The target is a bacterial THUMP domain-containing protein.

Target sequence: MRDWNVLITVHEKAYGRVRNLLNEFGPIQRTEFFNVLIMRCSYVDEMLTRLSEKIAADPSILTHLARLIPVTDIFSFQTPEEFQAKAKEIALSFVEKLQGKSFHVRMHRRGFKGKISTVEEERMLNEAILKSLEELGTPGHLNFEDPDAILAVETLGQQAGFSIWTREELNKYPFLKLT

Starting minibinder sequence: MSEESDYYTPEEIIKYYFYMLIKAIIEEIIDDDDDEFTDGLFEYLSKKLNKNSEKLLRYLQRFMKD

Backbone model:
């Protein structure tokens, strides 16, 4: 299992520049997916703050860096069914943060084409969260245009990473590219 | 958006289905490992369809009056 907690995408021909920019935050690896890199970062909140400051000082960084998204929960899976079971368990662990709030799941799938559908998985996870919130007596609702929070799901072959981002964080870190 | 929720307007429901339709089409046609292209195309198409879906809903409502 590859050791990562940050997924990075780069613009065409920008691998070297982005690796050199981000290398201070932890070891970076290439993946089998076009322009997708992974990193292990020990101080994620510090990294997000410092990266935001670097971009403010030099906006041309965004002509090389396409996306950067940390994950807080990661698991491996071998089948779509195993993914669905583990993903549901992790998604439900975020329910307390979503009480009475608007949200939606945003999934980026890499691998399992034709076997895992982002549309189907997002629907399954959204519905599981909504049901759990209703059972708690604190119903939420879906909102795609201006949610209070987004639950991000990033797959990388047989690995899946999860993170949740509030409206404030989404505005503060536009390089998450979740909106 | 689940049909089980009573808090959604018809416009919100239509936008939800357009969102899901766009994502499904992109996923079928475009290579998994080209995140930048797929995200850009999704954003572009979503904006276009959201604007036109409001107009389309207005036209459908006019025809449905009769």
């Amino acid at each position: 299992m590859r050791d990562w907690n940050v997924l990075i995408t780069v613009h065409e021909k920008a691998y070297g520049r982005v690796r050199n920019l981000l290398n201070e935050f932890g070891p970076i690896q290439r993946t089998e997916f076009f322009n997708v890199l992974i990193m292990r970062c020990s101080y994620v909140d510090e990294m997000l703050t410092r990266l935001s400051e670097k971009i403010a000082a030099d906006p041309s960084i965004l002509t090389h860096l396409a996306r950067l998204i940390p994950v807080t929960d990661i698991f491996s899976f071998q089948t779509p069914e195993e993914f669905q079971a583990k993903a549901k368990e992790i998604a439900l662990s975020f329910v307390e943060k979503l009480q009475g709030k608007s949200f939606h799941v945003r999934m980026h799938r890499r691998g399992f084409k034709g076997k895992i559908s982002t549309v189907e998985e997002e629907r399954m996870l959204n519905e599981a969260i909504l049901k759990s919130l209703e059972e708690l007596g604190t119903p939420g609702h879906l909102n795609f245009e201006d949610p209070d929070a987004i639950l991000a799901v990033e797959t990388l072959g047989q690995q899946a990473g999860f993170s949740i981002w509030t409206r404030e964080e989404l505005n503060k870190y536009p390089f998450l590219k979740l909106t | 958006m689940s049909e089980e929720s009573d808090y959604y307007t018809p416009e919100e429901i239509i936008k939800y289905y357009f969102y899901m339709l766009i994502k499904a089409i992109i996923e079928e046609i475009i290579d998994d490992d080209d995140d930048e292209f797929t995200d850009g195309l999704f954003e572009y198409l979503s904006k276009k369809l959201n604007k036109n879906s409001e107009k389309l809903l207005r036209y459908l409502q006019r025809f449905m009056k009769d």

The structures and binding effects described here, however plausible, are computed predictions rather than measurements.

## Round 1: Y19E/D39A

With Y19E/D39A, the binder ranks lower than the starting design, which remains the template. Binder Tyr19 originally rests against target Phe144, while binder Asp39 forms a salt bridge with target Arg106 and a hydrogen bond with His108. Glutamate is a poor substitute for an aromatic ring, and alanine can make neither polar interaction. Either loss could matter, and the variant has no reliable pose to inspect.

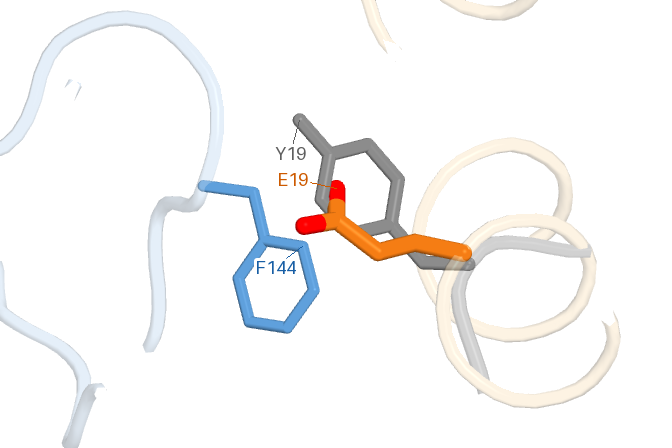
Y19E beside target Phe144, with the old side chain gray, the new one orange and target residues blue. The close-ups each come from a single predicted structure, whose polar contacts are dashed; the text follows the consensus of the predictions, so the two can differ.

## Round 2: D32W/D39S

D32W/D39S also ranks lower. In the template, loop residue Asp32 pairs with target Arg109 and hydrogen-bonds to the Gly111 backbone. Together with the serine at 39, the tryptophan strips carboxylates from a binder facing an arginine-rich surface. That plausibly explains the drop, though the variant's placement is uncertain.

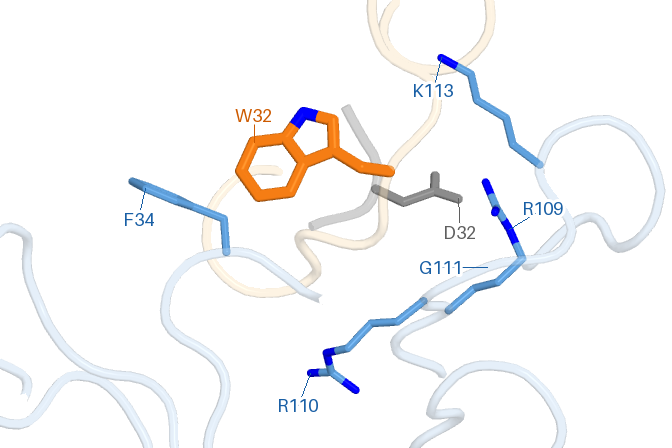
D32W laid onto the template's pose, near target Arg109, Arg110 and Gly111.

## Round 3: D32E/D33M

The loop mutations D32E/D33M lower the ranking and leave the binding mode unresolved. Glutamate keeps the charge of Asp32 with a longer reach, while methionine replaces an aspartate that only grazes target Phe33 and Phe34. The old contacts do not single out a cause.

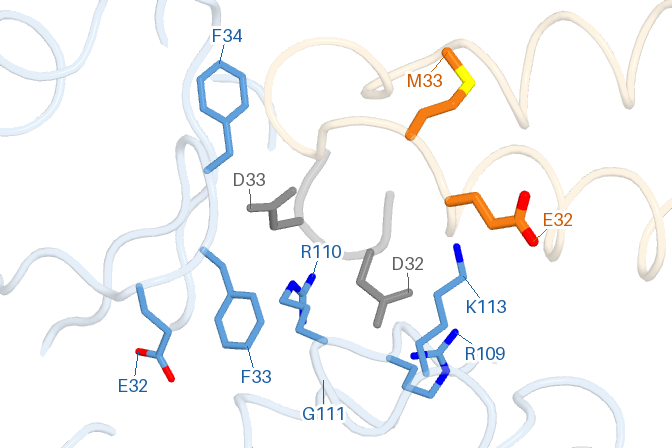
D32E/D33M laid onto the template's pose, near target Phe33, Phe34 and Arg109.

## Round 4: K15R/I30N

K15R/I30N, both in the binder's second helix, ranks about level with the template, which is kept. The salt bridge from Lys15 to target Glu145 fades to a glancing contact with arginine, and position 30 only brushes target Lys113 either way. Binder Glu27 and Phe42 also ease away from target Ser117 and Arg106, respectively. These interactions appear to have some slack.

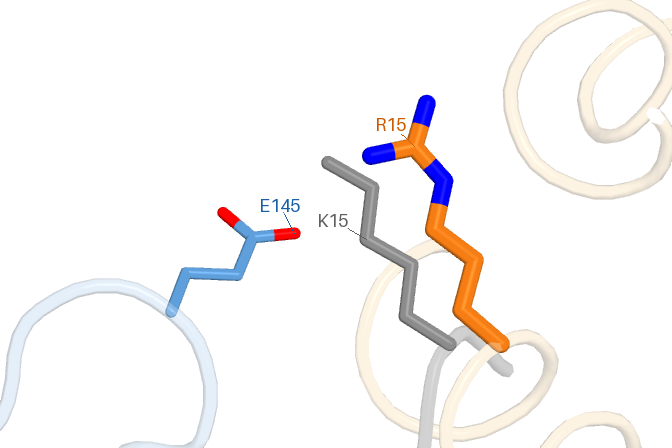
K15R beside target Glu145.

## Round 5: K15N/E27N/I29Y

K15N/E27N/I29Y comes out lower, with no dependable pose. Binder Glu27 normally bridges to target Arg109, lies against Ser117 and Thr118, and hydrogen-bonds to both the side chain and backbone of Thr118. Shorter, neutral asparagine is unlikely to sustain that network. Lys15 loses its charge too, and Ile29, which has no steady target contact, grows bulkier, so the cause may be shared.

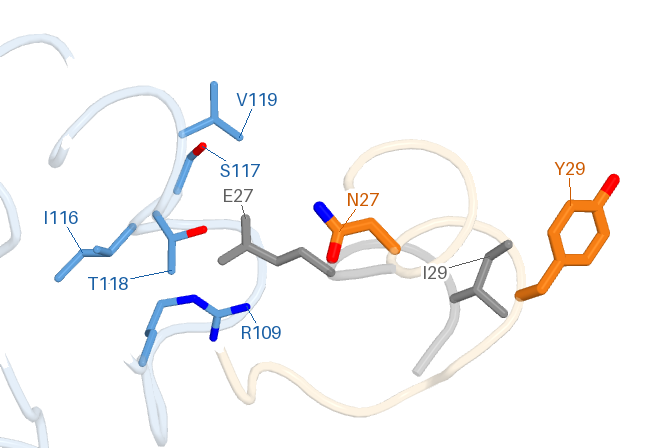
E27N/I29Y laid onto the template's pose, near target Arg109, Ser117 and Thr118.

## Round 6: S2A/E36H

S2A/E36H leaves the ranking essentially unchanged, and the template stays. Binder position 2 makes no lasting target contact as either residue. In the third helix, His36 still leans on target His11 but lacks the hydrogen bond that Glu36 makes to it, suggesting that this bond is dispensable.

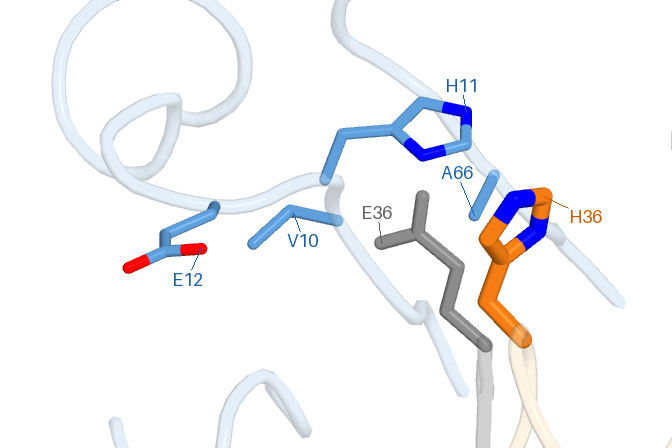
E36H near target Val10, His11, Glu12 and Ala66.

## Round 7: K23L/D34N

The ranking falls with K23L/D34N, and the complex cannot be modelled with confidence. Binder Lys23 sits close to the like charge of target Arg106, but it also forms a salt bridge with Glu122. Leucine would remove the repulsion and the bridge together. Since binder Asp34 has no steady target contact, the lost bridge is the likelier explanation.

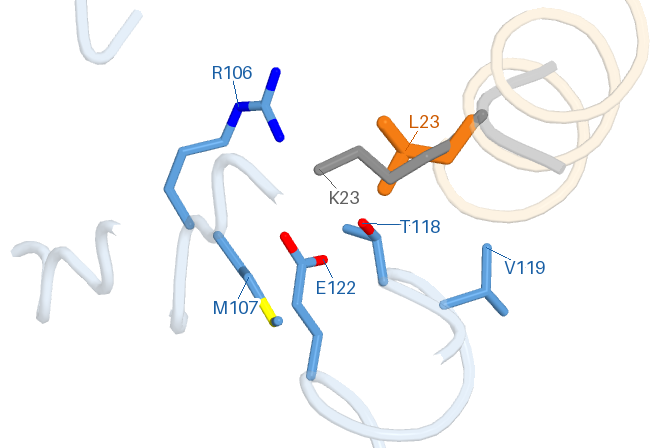
K23L near target Arg106 and Glu122.

## Round 8: F18I/D32E/D35E

F18I/D32E/D35E ranks higher and becomes the template. Binder Asp35 lies against target Thr9 and pairs with Arg110; the longer glutamate bridges to both Arg67 and Arg110. Binder Glu32 gives up the links to target Arg109 and Gly111 and merely skims Lys113, while position 18 stays out of contact.

Elsewhere, binder Tyr19 settles against target Arg106 and Glu122, and Lys15 draws closer to Glu145, although Asp39 loses its bridge to Arg106. The reach of Glu35 is an attractive explanation, but no mutation is tested alone. D32E, also present in round 3, is evidently tolerable in this combination.

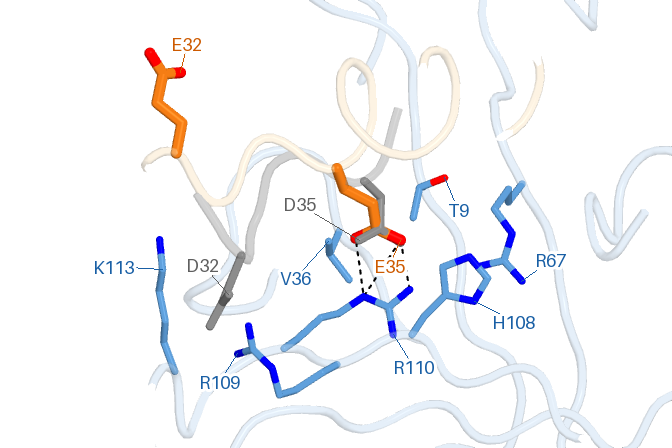
D32E/D35E near target Arg67, Arg109, Arg110 and Lys113.

## Round 9: Y8F/Y19F

Y8F/Y19F ranks far lower than the new template, with no trustworthy pose. Binder Tyr8 lies against target His141 and Leu142 and hydrogen-bonds to the Leu142 backbone. Binder Tyr19 nestles among target His104, Arg106, Glu122 and Phe144, hydrogen-bonding to Glu122. Phenylalanine keeps each ring and deletes only its hydroxyl, so at least one hydroxyl seems important.

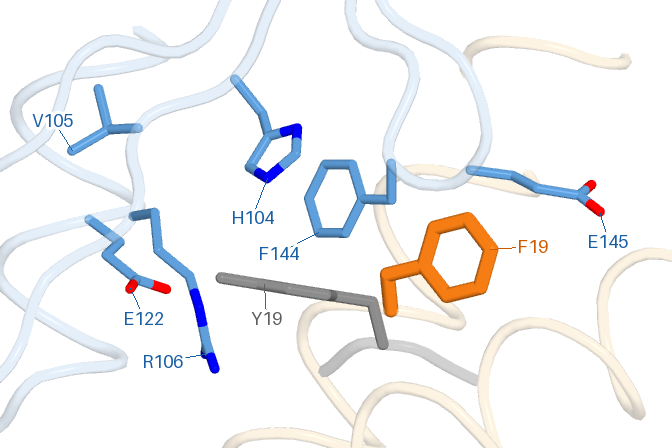
Y19F among target His104, Arg106, Glu122 and Phe144.

## Round 10: Y19W/K23P/E32H

Y19W/K23P/E32H drops far down the ranking and yields no convincing complex. Tryptophan may be too bulky for the Tyr19 site. Proline tends to disrupt a helix, and it cannot reproduce the links from Lys23 to target Glu122 and the Met107 backbone. Binder Glu32 has little contact to lose, making the helix mutations the stronger suspects.

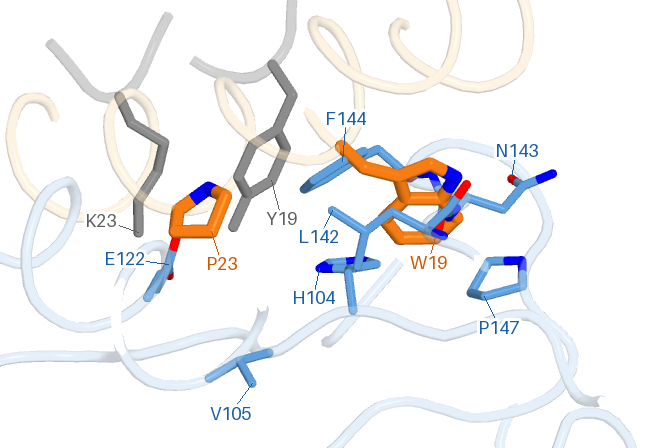
Y19W/K23P laid onto the template's pose, near target His104, Glu122 and Phe144.

## Round 11: K23V/D39L

K23V/D39L places lower, again without a settled pose. In this template, binder Asp39 only brushes target Arg67 and His108, though leucine would put a greasy group beside those polar residues. Valine, like leucine in round 7, removes the amine with which Lys23 engages target Glu122, a probable common cost.

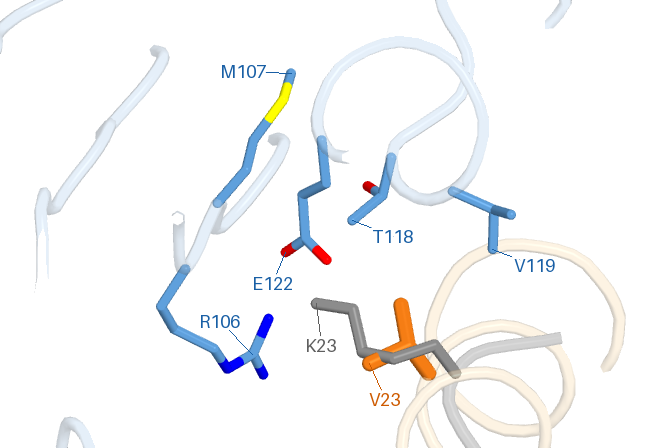
K23V near target Arg106, Met107 and Glu122.

## Round 12: Y19M/D33Y

For Y19M/D33Y the ranking is far lower and the docking uncertain. Binder Asp33 makes just a passing contact with target Lys113, so suspicion falls on position 19. Methionine offers neither a flat ring for target Phe144 nor a hydroxyl for Glu122. All the replacements tried here fit a need for tyrosine's particular shape and hydrogen bonding.

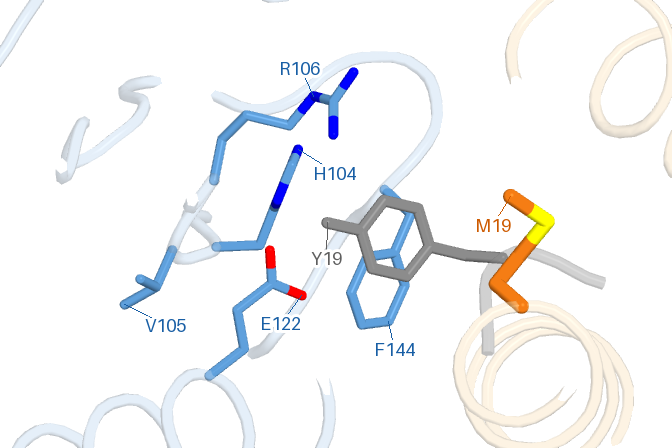
Y19M among target His104, Arg106, Glu122 and Phe144.

## Round 13: D34N/E36S

D34N/E36S ranks far higher and takes over as the template. Binder Ser36 stays against target His11 but drops the glutamate's hydrogen bonds to His11 and the Glu12 backbone. Binder Asn34 now lightly meets target Glu12 and Asn35. Binder Glu35 fits closer to target Arg110, while Glu27 loses hydrogen bonds to Ser117 and the Val119 backbone.

These contacts hardly explain so large a gain; removing negative charge near target Glu12 may help. The result also supports the idea that K23L, rather than D34N, was the problem in round 7.

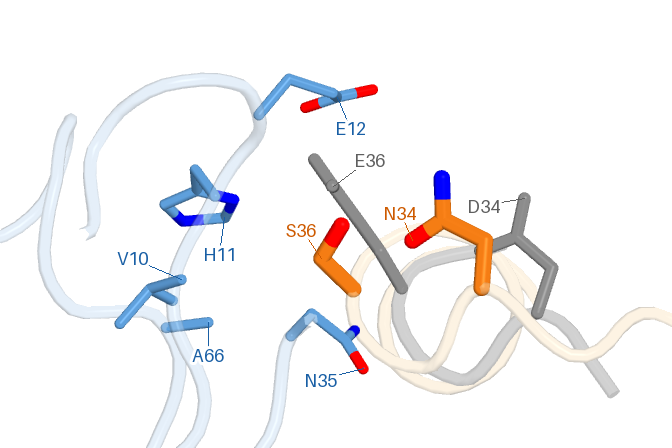
D34N/E36S near target His11, Glu12 and Asn35.

## Round 14: S36V/N50F

S36V/N50F, both in the third helix, moves the design higher and is carried forward. Position 36 trades its contact with target His11 for one with Ala66, a natural partner for valine. Where binder Asn50 meets only target Glu145, phenylalanine also covers Phe144, which binder Met20 now contacts too. Binder Lys23 lies closer against target Glu122.

The added nonpolar burial plausibly outweighs the costs: binder Glu43 loses a salt bridge to target Lys177, and Glu35 loosens against Arg110 and approaches the like charge of Glu154.

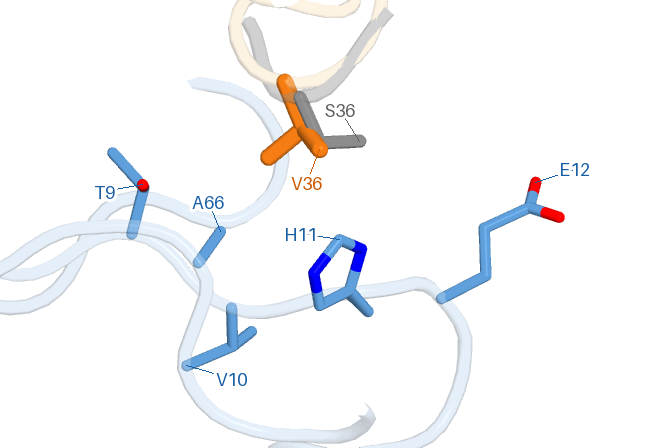
S36V near target His11 and Ala66.

## Round 15: D31G/F50V

D31G/F50V ranks lower, so the template holds. Glycine removes the salt bridge from binder Asp31 to target Lys113, and Val50 still meets target Glu145 but falls short of Phe144. Binder Tyr19 loses its close fit with target His104 and Arg106 and switches its hydrogen bond from Glu122 to His104. New links from binder Glu27 to target Ser117, and from Glu32 to Arg109, apparently do not compensate.

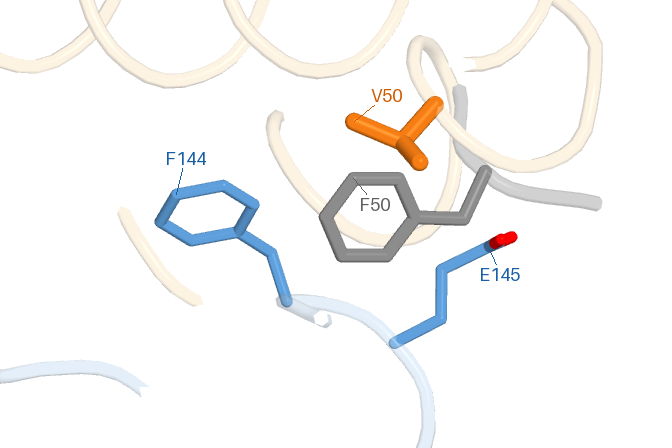
F50V beside target Phe144 and Glu145.

## Round 16: K23I/V36Q/F50N

K23I/V36Q/F50N lands far lower, and no credible pose emerges. Isoleucine cannot bond to target Glu122 or the Met107 backbone as Lys23 does. Glutamine puts a longer, polar side chain beside target Ala66, and asparagine withdraws the ring from Phe144. All of these could contribute.

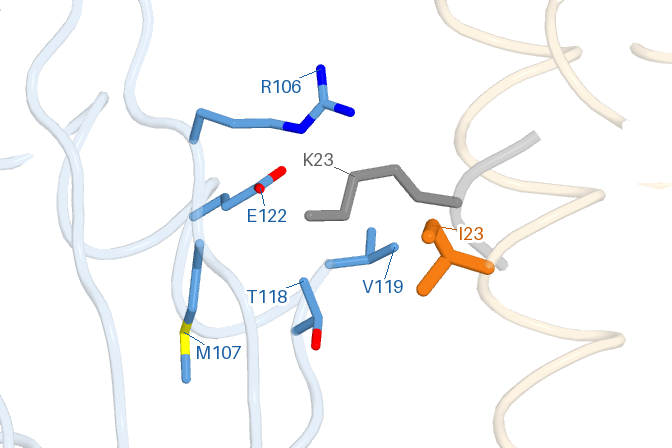
K23I near target Arg106, Met107 and Glu122.

## The resulting design

The best design is the template from round 14. It carries F18I/D32E/D34N/D35E/E36V/N50F, ranks far higher than the start and has a confidently predicted interface.

Final sequence: MSEESDYYTPEEIIKYYIYMLIKAIIEEIIDEDNEVFTDGLFEYLSKKLFKNSEKLLRYLQRFMKD

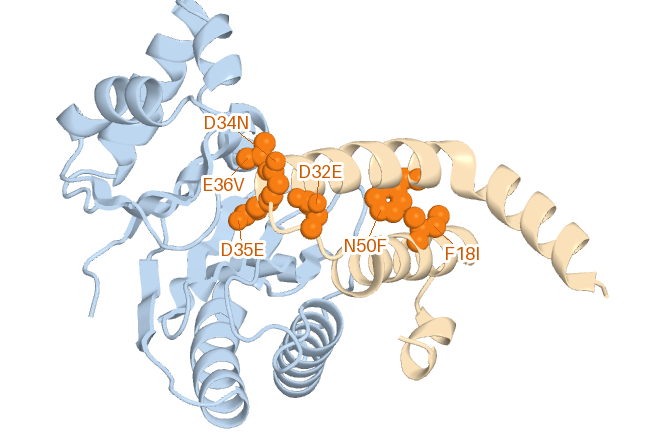
The final complex, with the target pale blue, the binder pale orange and side chains that differ from the start as orange spheres.

## What this target wants

The predictions favor aromatic and nonpolar side chains around target Phe144, supplied by binder Tyr16, Tyr19, Met20 and Phe50. They favor tyrosine at 19 and lysine at 23, both engaging target Glu122, and tyrosine at 8 against the His141–Leu142 loop. Binder Phe42 rests against target Arg106, and Lys15 pairs with Glu145, though that bridge seems more forgiving.

The target's basic surface suits well-placed carboxylates: binder Glu27 for Arg109 and Thr118, Asp31 for Lys113, Glu35 for Arg110, and Asp39, which in the final model again engages Arg106 and His108. Near target Glu12, Phe34 and Ala66, the models prefer neutral residues, with asparagine at binder position 34 and compact valine or serine at 36.

The changes to avoid are replacing Tyr19, even conservatively, putting a nonpolar residue or proline at 23, neutralizing Glu27 or Asp39, and shrinking Phe50. Because every round combines mutations, these preferences are inferred from recurring patterns and modelled contacts, and none is isolated by a single substitution.